# Fitting antibody loops to a fungal BolA protein

The BolA protein from Tremellomycetes poses a mixed chemical problem: its surface interleaves flexible lysines and polar groups with exposed hydrophobic side chains. A binder must cover the greasy patches while compensating polar groups for the water they lose.

The target sequence: MDVDKTTLSVEQRMDQKLRSSLEIHHLEFVDTSGNCGMSYAVTIVSPNFAKKITLQRHKLVNQILAEEIAQLHAFSQKTLTPEQWEKEKTK

The starting antibody Fv: VH: QVQLVQSGAEVKKPGSSVKVSCKASGYSFKDGNFHWVRQAPGQGLEWMGEIIPIVDDADYNQRFKGRVTITADESTSTAYMELSSLRSEDTAVYYCAREVDDGGHNYFIWGQGTLVTVSS VL: DIVMTQTPLSLSVTPGQPASISCRSSQSLLESDGNTLLHWYLQKPGQSPQLLIYEVSNRASGVPDRFSGSGSGTDFTLKISRVEAEDVGVYYCMQTFDLPLTFGQGTKLEIK

Numbering runs sequentially along each chain, without an antibody scheme. All structures and binding effects here are computed estimates that await experimental confirmation. Each step applies swaps to the incumbent, the best design so far. The starting design has no reliable modelled position on the target, so its residues cannot be assigned partners.

## Charges across the binding loops

Step 1 replaces three acids: heavy-chain Glu99Phe + light-chain Asp33Pro + light-chain Glu55Arg, in CDR-H3, CDR-L1 and CDR-L2. Owing to these swaps, the complex is predicted to weaken, and the start remains the incumbent. No dependable contacts emerge, but losing negative charge may suit a lysine-rich surface poorly.

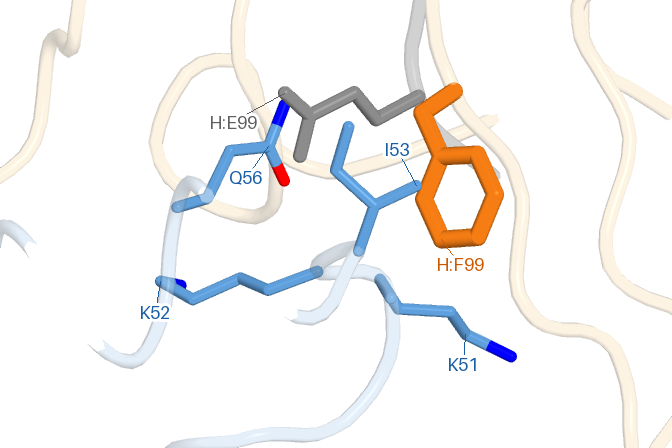
Heavy-chain Glu99Phe (old side chain gray, new orange) with target Lys51, Lys52, Ile53 and Gln56 (blue), the old binder overlaid on the new pose. Only one of the repeated predictions is pictured each time, with dashes for its possible hydrogen bonds; only those that persist from model to model count as bonds in the text.

Step 2 tries heavy-chain Asp31Tyr + Asn33Leu + Ile52Asn, in CDR-H1 and CDR-H2. In terms of predicted binding, the trio makes the binder inferior to the incumbent and is dropped. Placement stays uncertain, so contacts offer no explanation.

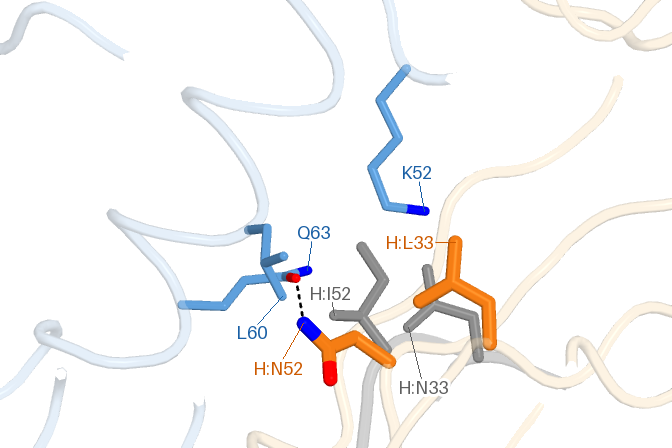
Heavy-chain Asn33Leu + Ile52Asn with target Lys52, Leu60 and Gln63, the old binder overlaid on the new pose.

Step 3 neutralizes acids in CDR-H1 and CDR-L1: heavy-chain Asp31Asn + light-chain Asp33Ser. With these swaps, the binder is expected to grip about the same, and the incumbent stays. Neither charge seems decisive in this still unsettled complex.

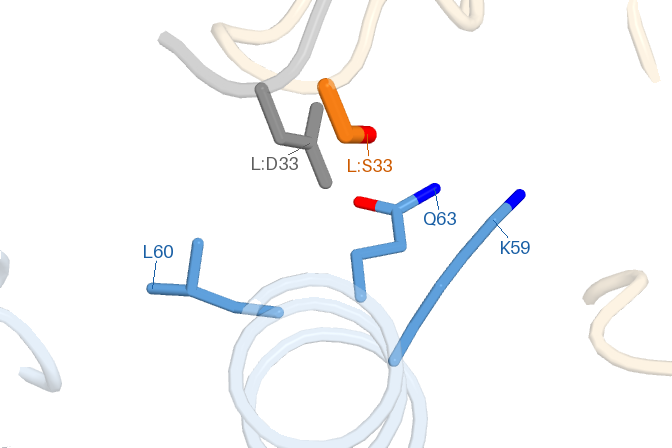
Light-chain Asp33Ser with target Lys59, Leu60 and Gln63.

Step 4 puts larger hydrophobic groups into CDR-H3 through heavy-chain Glu99Phe + Val100Met. Owing to the pair, the modelled complex weakens, still without a definite orientation. Both variants carrying Phe99 are rejected, hinting that the ring fits badly, though neither isolates it.

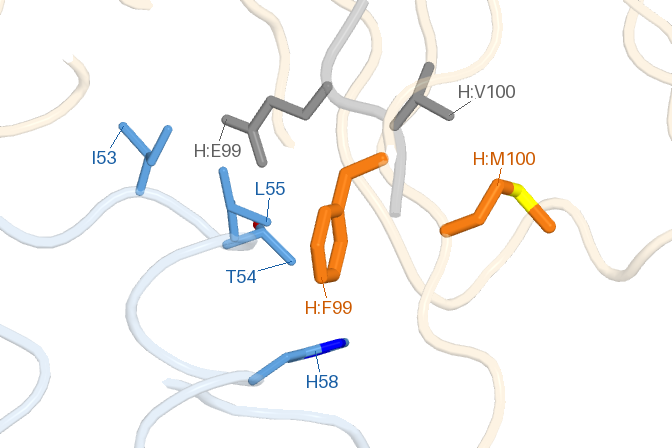
Heavy-chain Glu99Phe + Val100Met with target Ile53, Thr54, Leu55 and His58.

Step 5 combines heavy-chain Asp56Glu + heavy-chain Glu99Ile + light-chain Asn35Thr, in CDR-H2, CDR-H3 and CDR-L1. In computed binding, the variant is on par with the incumbent, which stays. Its placement is also unresolved, but the tie suggests that charge loss alone may not explain the Phe99 results.

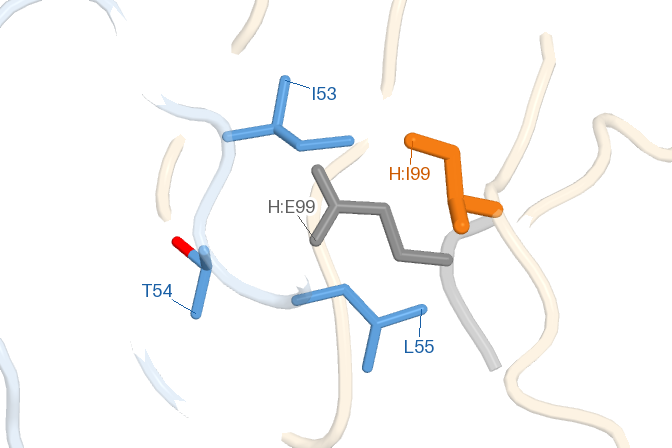
Heavy-chain Glu99Ile with target Ile53, Thr54 and Leu55.

## Around CDR-H1 and CDR-H2

Step 6 tries heavy-chain Val55Asp + light-chain Glu55Arg, in the second loop of each chain. With these swaps, the predicted grip worsens, and neither is kept. No trustworthy contacts appear; lost hydrophobic surface and repulsion between arginine and target lysines are both possible causes.

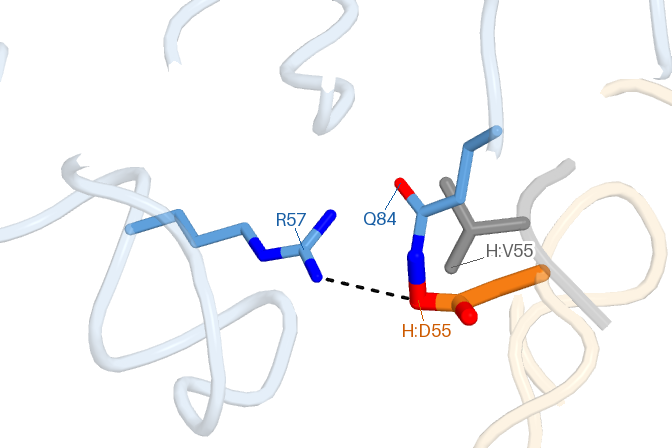
Heavy-chain Val55Asp with target Arg57 and Gln84, the old binder overlaid on the new pose.

Step 7 turns a CDR-H1 amide into an acid of similar size: heavy-chain Asn33Asp. Owing to this swap, the complex is predicted to strengthen greatly, and the variant becomes the incumbent. The binder now takes a defined position, with Asp33 resting against target Thr54 and hydrogen-bonding to its side chain and backbone. Thr54 begins a helix, where exposed backbone NH groups often welcome a carboxylate, which may explain the advantage over asparagine.

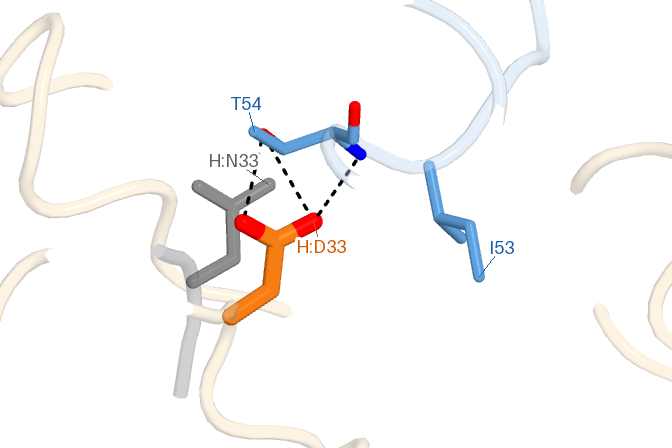
Heavy-chain Asn33Asp with target Ile53 and Thr54.

Step 8 tests heavy-chain Ile54Leu + light-chain Leu99Ser. The isoleucine grazes target Thr54, His58, Gln77 and Lys78; the CDR-L3 leucine lies against target Lys51 and Ile53 and shares a backbone hydrogen bond with Lys51. For expected binding, the pair leaves the binder level with the incumbent and is not adopted. Leu54 settles against target Lys78, while Ser99 keeps Lys51 but loses Ile53, so gains and losses may cancel.

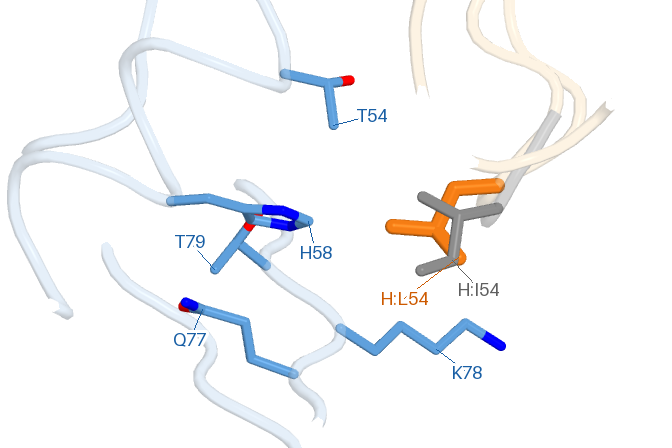
Heavy-chain Ile54Leu with target Thr54, His58, Gln77 and Lys78.

Step 9 makes heavy-chain Asp57Gly + light-chain Phe97Leu. The CDR-H2 aspartate hydrogen-bonds to target Gln84 and forms a salt bridge with Lys87, while the CDR-L3 phenylalanine's backbone bonds to target Lys52. With these swaps, the modelled grip is far worse, and the incumbent holds. Gly57 has no lasting contact, and the Leu97 backbone bonds to target Gln56 instead. Losing the carboxylate is a plausible cause, though the light-chain change may contribute.

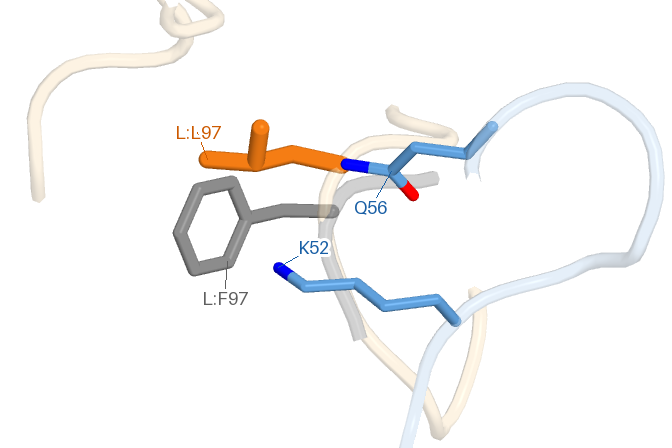
Light-chain Phe97Leu with target Lys52 and Gln56.

## The target stretch from Lys51 to Gln56

Step 10 introduces aromatics: heavy-chain Asp33Tyr + light-chain Glu31Trp + light-chain Asp98Trp. Asp33 holds target Thr54, and the other two acids, in CDR-L1 and CDR-L3, pair with target Lys52. Owing to these swaps, the computed complex weakens sharply, and they are discarded. The binder loses its defined position, probably because bulky rings cannot reproduce the carboxylates' interactions.

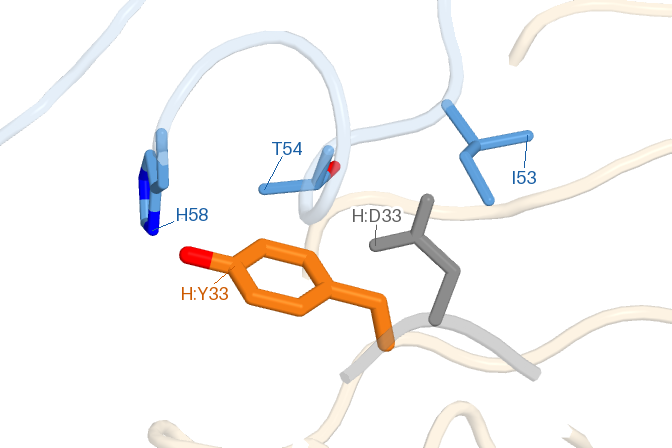
Heavy-chain Asp33Tyr with target Ile53, Thr54 and His58.

Step 11 tries light-chain Leu37Phe + Asp98Glu + Leu101Tyr. Leu37 in CDR-L1 meets target Gln56, Asp98 engages target Lys51 and Lys52, and Leu101 in CDR-L3 skims target Ile53. In predicted binding, the variant is far inferior to the incumbent and is set aside. No reliable arrangement remains despite the unchanged charge, suggesting that the larger side chains together crowd this region.

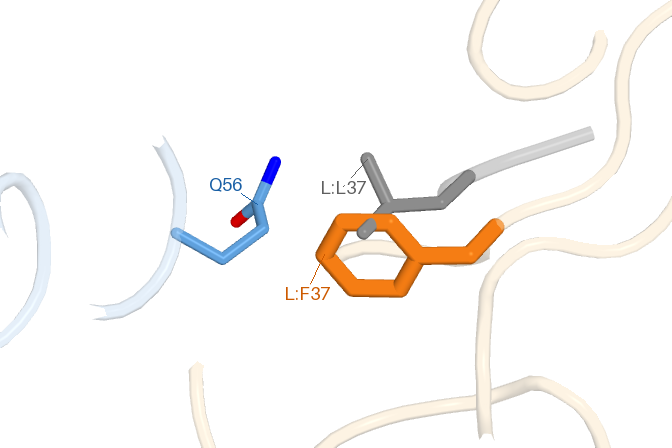
Light-chain Leu37Phe with target Gln56, the variant overlaid on the earlier design's pose.

## The target's helices and neighboring strand

Step 12 makes heavy-chain Val55Ile + Asn106Glu. The valine sits against target Lys78 and Leu80 on the strand, and the CDR-H3 asparagine against target Leu55. With this pair, the binder is predicted to grip better and becomes the incumbent. Both positions keep their partners, while Ile55 also reaches target Gln84 and Glu106 hydrogen-bonds to target Gln56. Longer reach may help at either position.

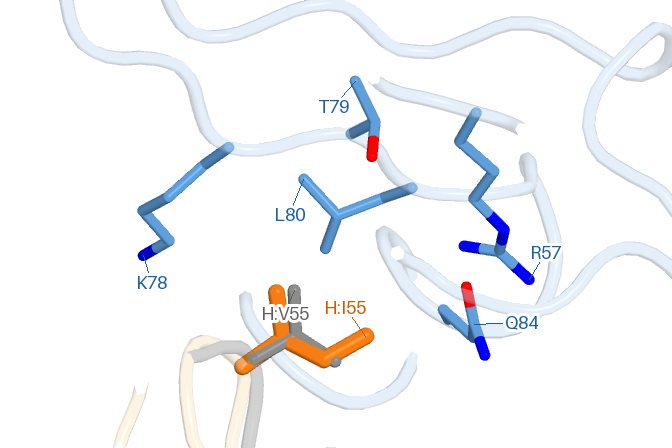
Heavy-chain Val55Ile with target Lys78, Leu80 and Gln84.

Step 13, light-chain Leu99Gly, removes the side chain covering target Lys51 and Ile53. Owing to this swap, the complex is expected to weaken, so leucine stays. The backbone bond to Lys51 survives, but the packing disappears. Serine retains some packing in step 8, so having no side chain, or a looser loop, may be the cost.

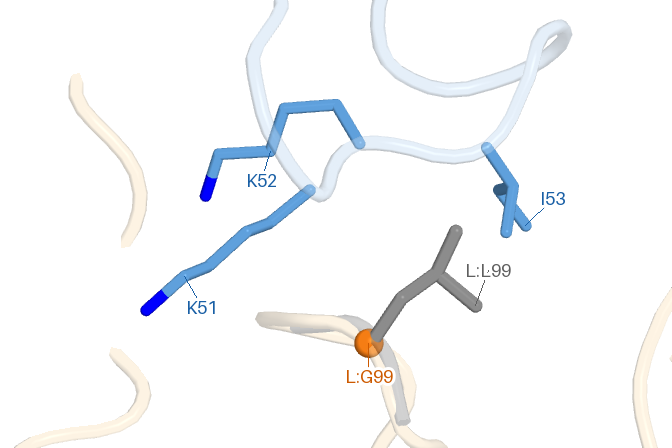
Light-chain Leu99Gly with target Lys51, Lys52 and Ile53.

Step 14 tests heavy-chain Ile55Thr + Gly104Asp + Phe108Asp. Ile55 spans target Lys78, Leu80 and Gln84; in CDR-H3, the Gly104 backbone bonds to target Lys59 and Phe108 leans on target Ile53. In modelled binding, the trio makes the binder inferior to the incumbent and is dropped. Thr55 packs against Leu80 alone, and neither aspartate finds a steady partner. Lost hydrophobic contact seems to outweigh a new salt bridge from heavy-chain Glu106 to target Lys59.

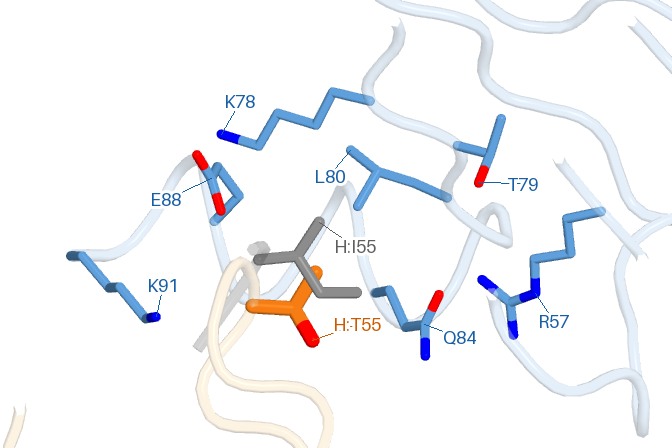
Heavy-chain Ile55Thr with target Lys78, Leu80, Gln84 and Lys91.

Step 15 combines heavy-chain His35Met + heavy-chain Asp101Gln + light-chain Phe97His. His35 in CDR-H1 brushes target Ile53, Asp101 in CDR-H3 touches target Leu55 and pairs with Lys59, and the Phe97 backbone bonds to target Lys52. With these swaps, the computed grip is far worse, and none is kept. Placement becomes uncertain. The removed acid may matter, as may Phe97, also replaced in step 9.

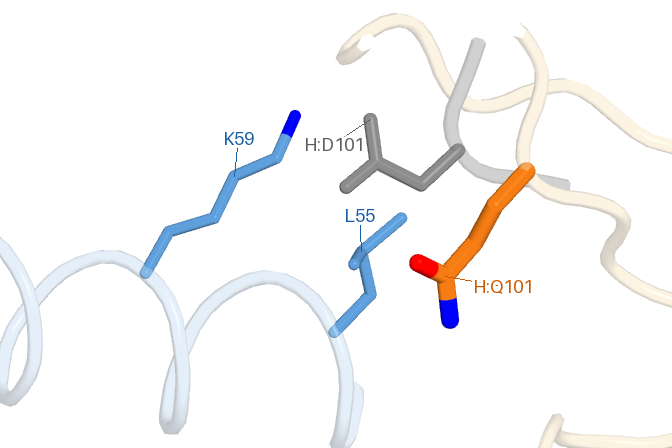
Heavy-chain Asp101Gln with target Leu55 and Lys59, the variant overlaid on the earlier design's pose.

Step 16 tries heavy-chain Ile54Lys + light-chain Asp33Asn + light-chain Leu37Tyr. Ile54 now rests on target Lys78, this Asp33 lightly meets target Lys59 and Gln63, and Leu37 contacts target Gln56. Owing to these swaps, the complex is predicted to strengthen, giving a new incumbent. Lys54 keeps its contact and hydrogen-bonds to the target Gln77 backbone. Asn33 lies against target Leu60 and Gln63, bonding to the latter, and Tyr37 stays on target Gln56. The new hydrogen bonds probably help, though no swap is isolated.

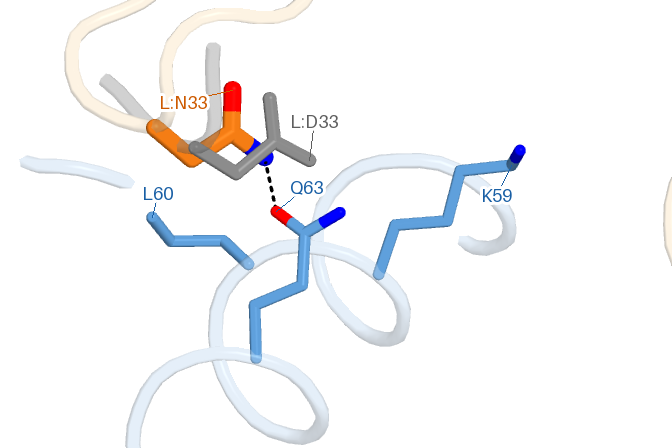
Light-chain Asp33Asn with target Lys59, Leu60 and Gln63, the old binder overlaid on the new pose.

## The whole interface

The best design overall carries heavy-chain Asn33Asp + Ile54Lys + Val55Ile + Asn106Glu and light-chain Asp33Asn + Leu37Tyr. It is predicted to bind far better than the start, with a well-defined interface.

Its sequence: VH: QVQLVQSGAEVKKPGSSVKVSCKASGYSFKDGDFHWVRQAPGQGLEWMGEIIPKIDDADYNQRFKGRVTITADESTSTAYMELSSLRSEDTAVYYCAREVDDGGHEYFIWGQGTLVTVSS VL: DIVMTQTPLSLSVTPGQPASISCRSSQSLLESNGNTYLHWYLQKPGQSPQLLIYEVSNRASGVPDRFSGSGSGTDFTLKISRVEAEDVGVYYCMQTFDLPLTFGQGTKLEIK

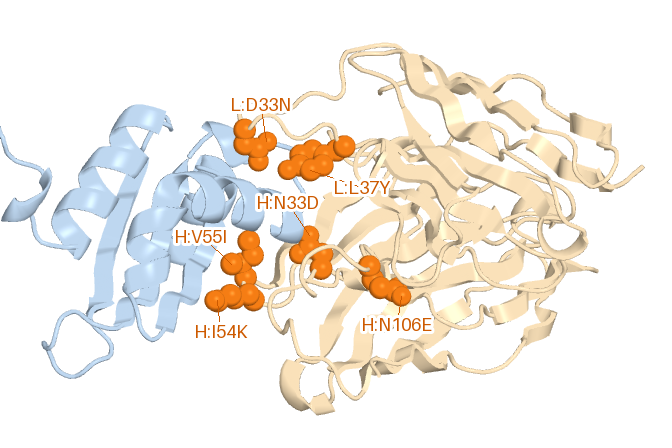
The final complex, with the target pale blue, the binder pale orange and side chains that differ from the start as orange spheres.

The predictions favor precisely placed acids, most clearly heavy-chain Asp33 at target Thr54. Others pair with lysines: heavy-chain Asp57 with target Lys87, light-chain Glu31 and Asp98 with target Lys52, and light-chain Glu55 with target Lys59.

They also favor aliphatic packing, from heavy-chain Ile55 over target Lys78 and Leu80 and from light-chain Leu99 over target Lys51 and Ile53. Heavy-chain Glu99, Asp101 and Tyr107 surround target Leu55. Hydrogen-bonding side chains at heavy-chain 54 and light-chain 33 are supported as a group with tyrosine at light-chain 37.

On evidence mostly from combined swaps, the predictions disfavor trading interface acids for aromatics, reversing the charge at light-chain 55, replacing light-chain Phe97, and stripping away packing side chains. Even on this lysine-rich target, an added acid is expected to help only where it has a partner within reach.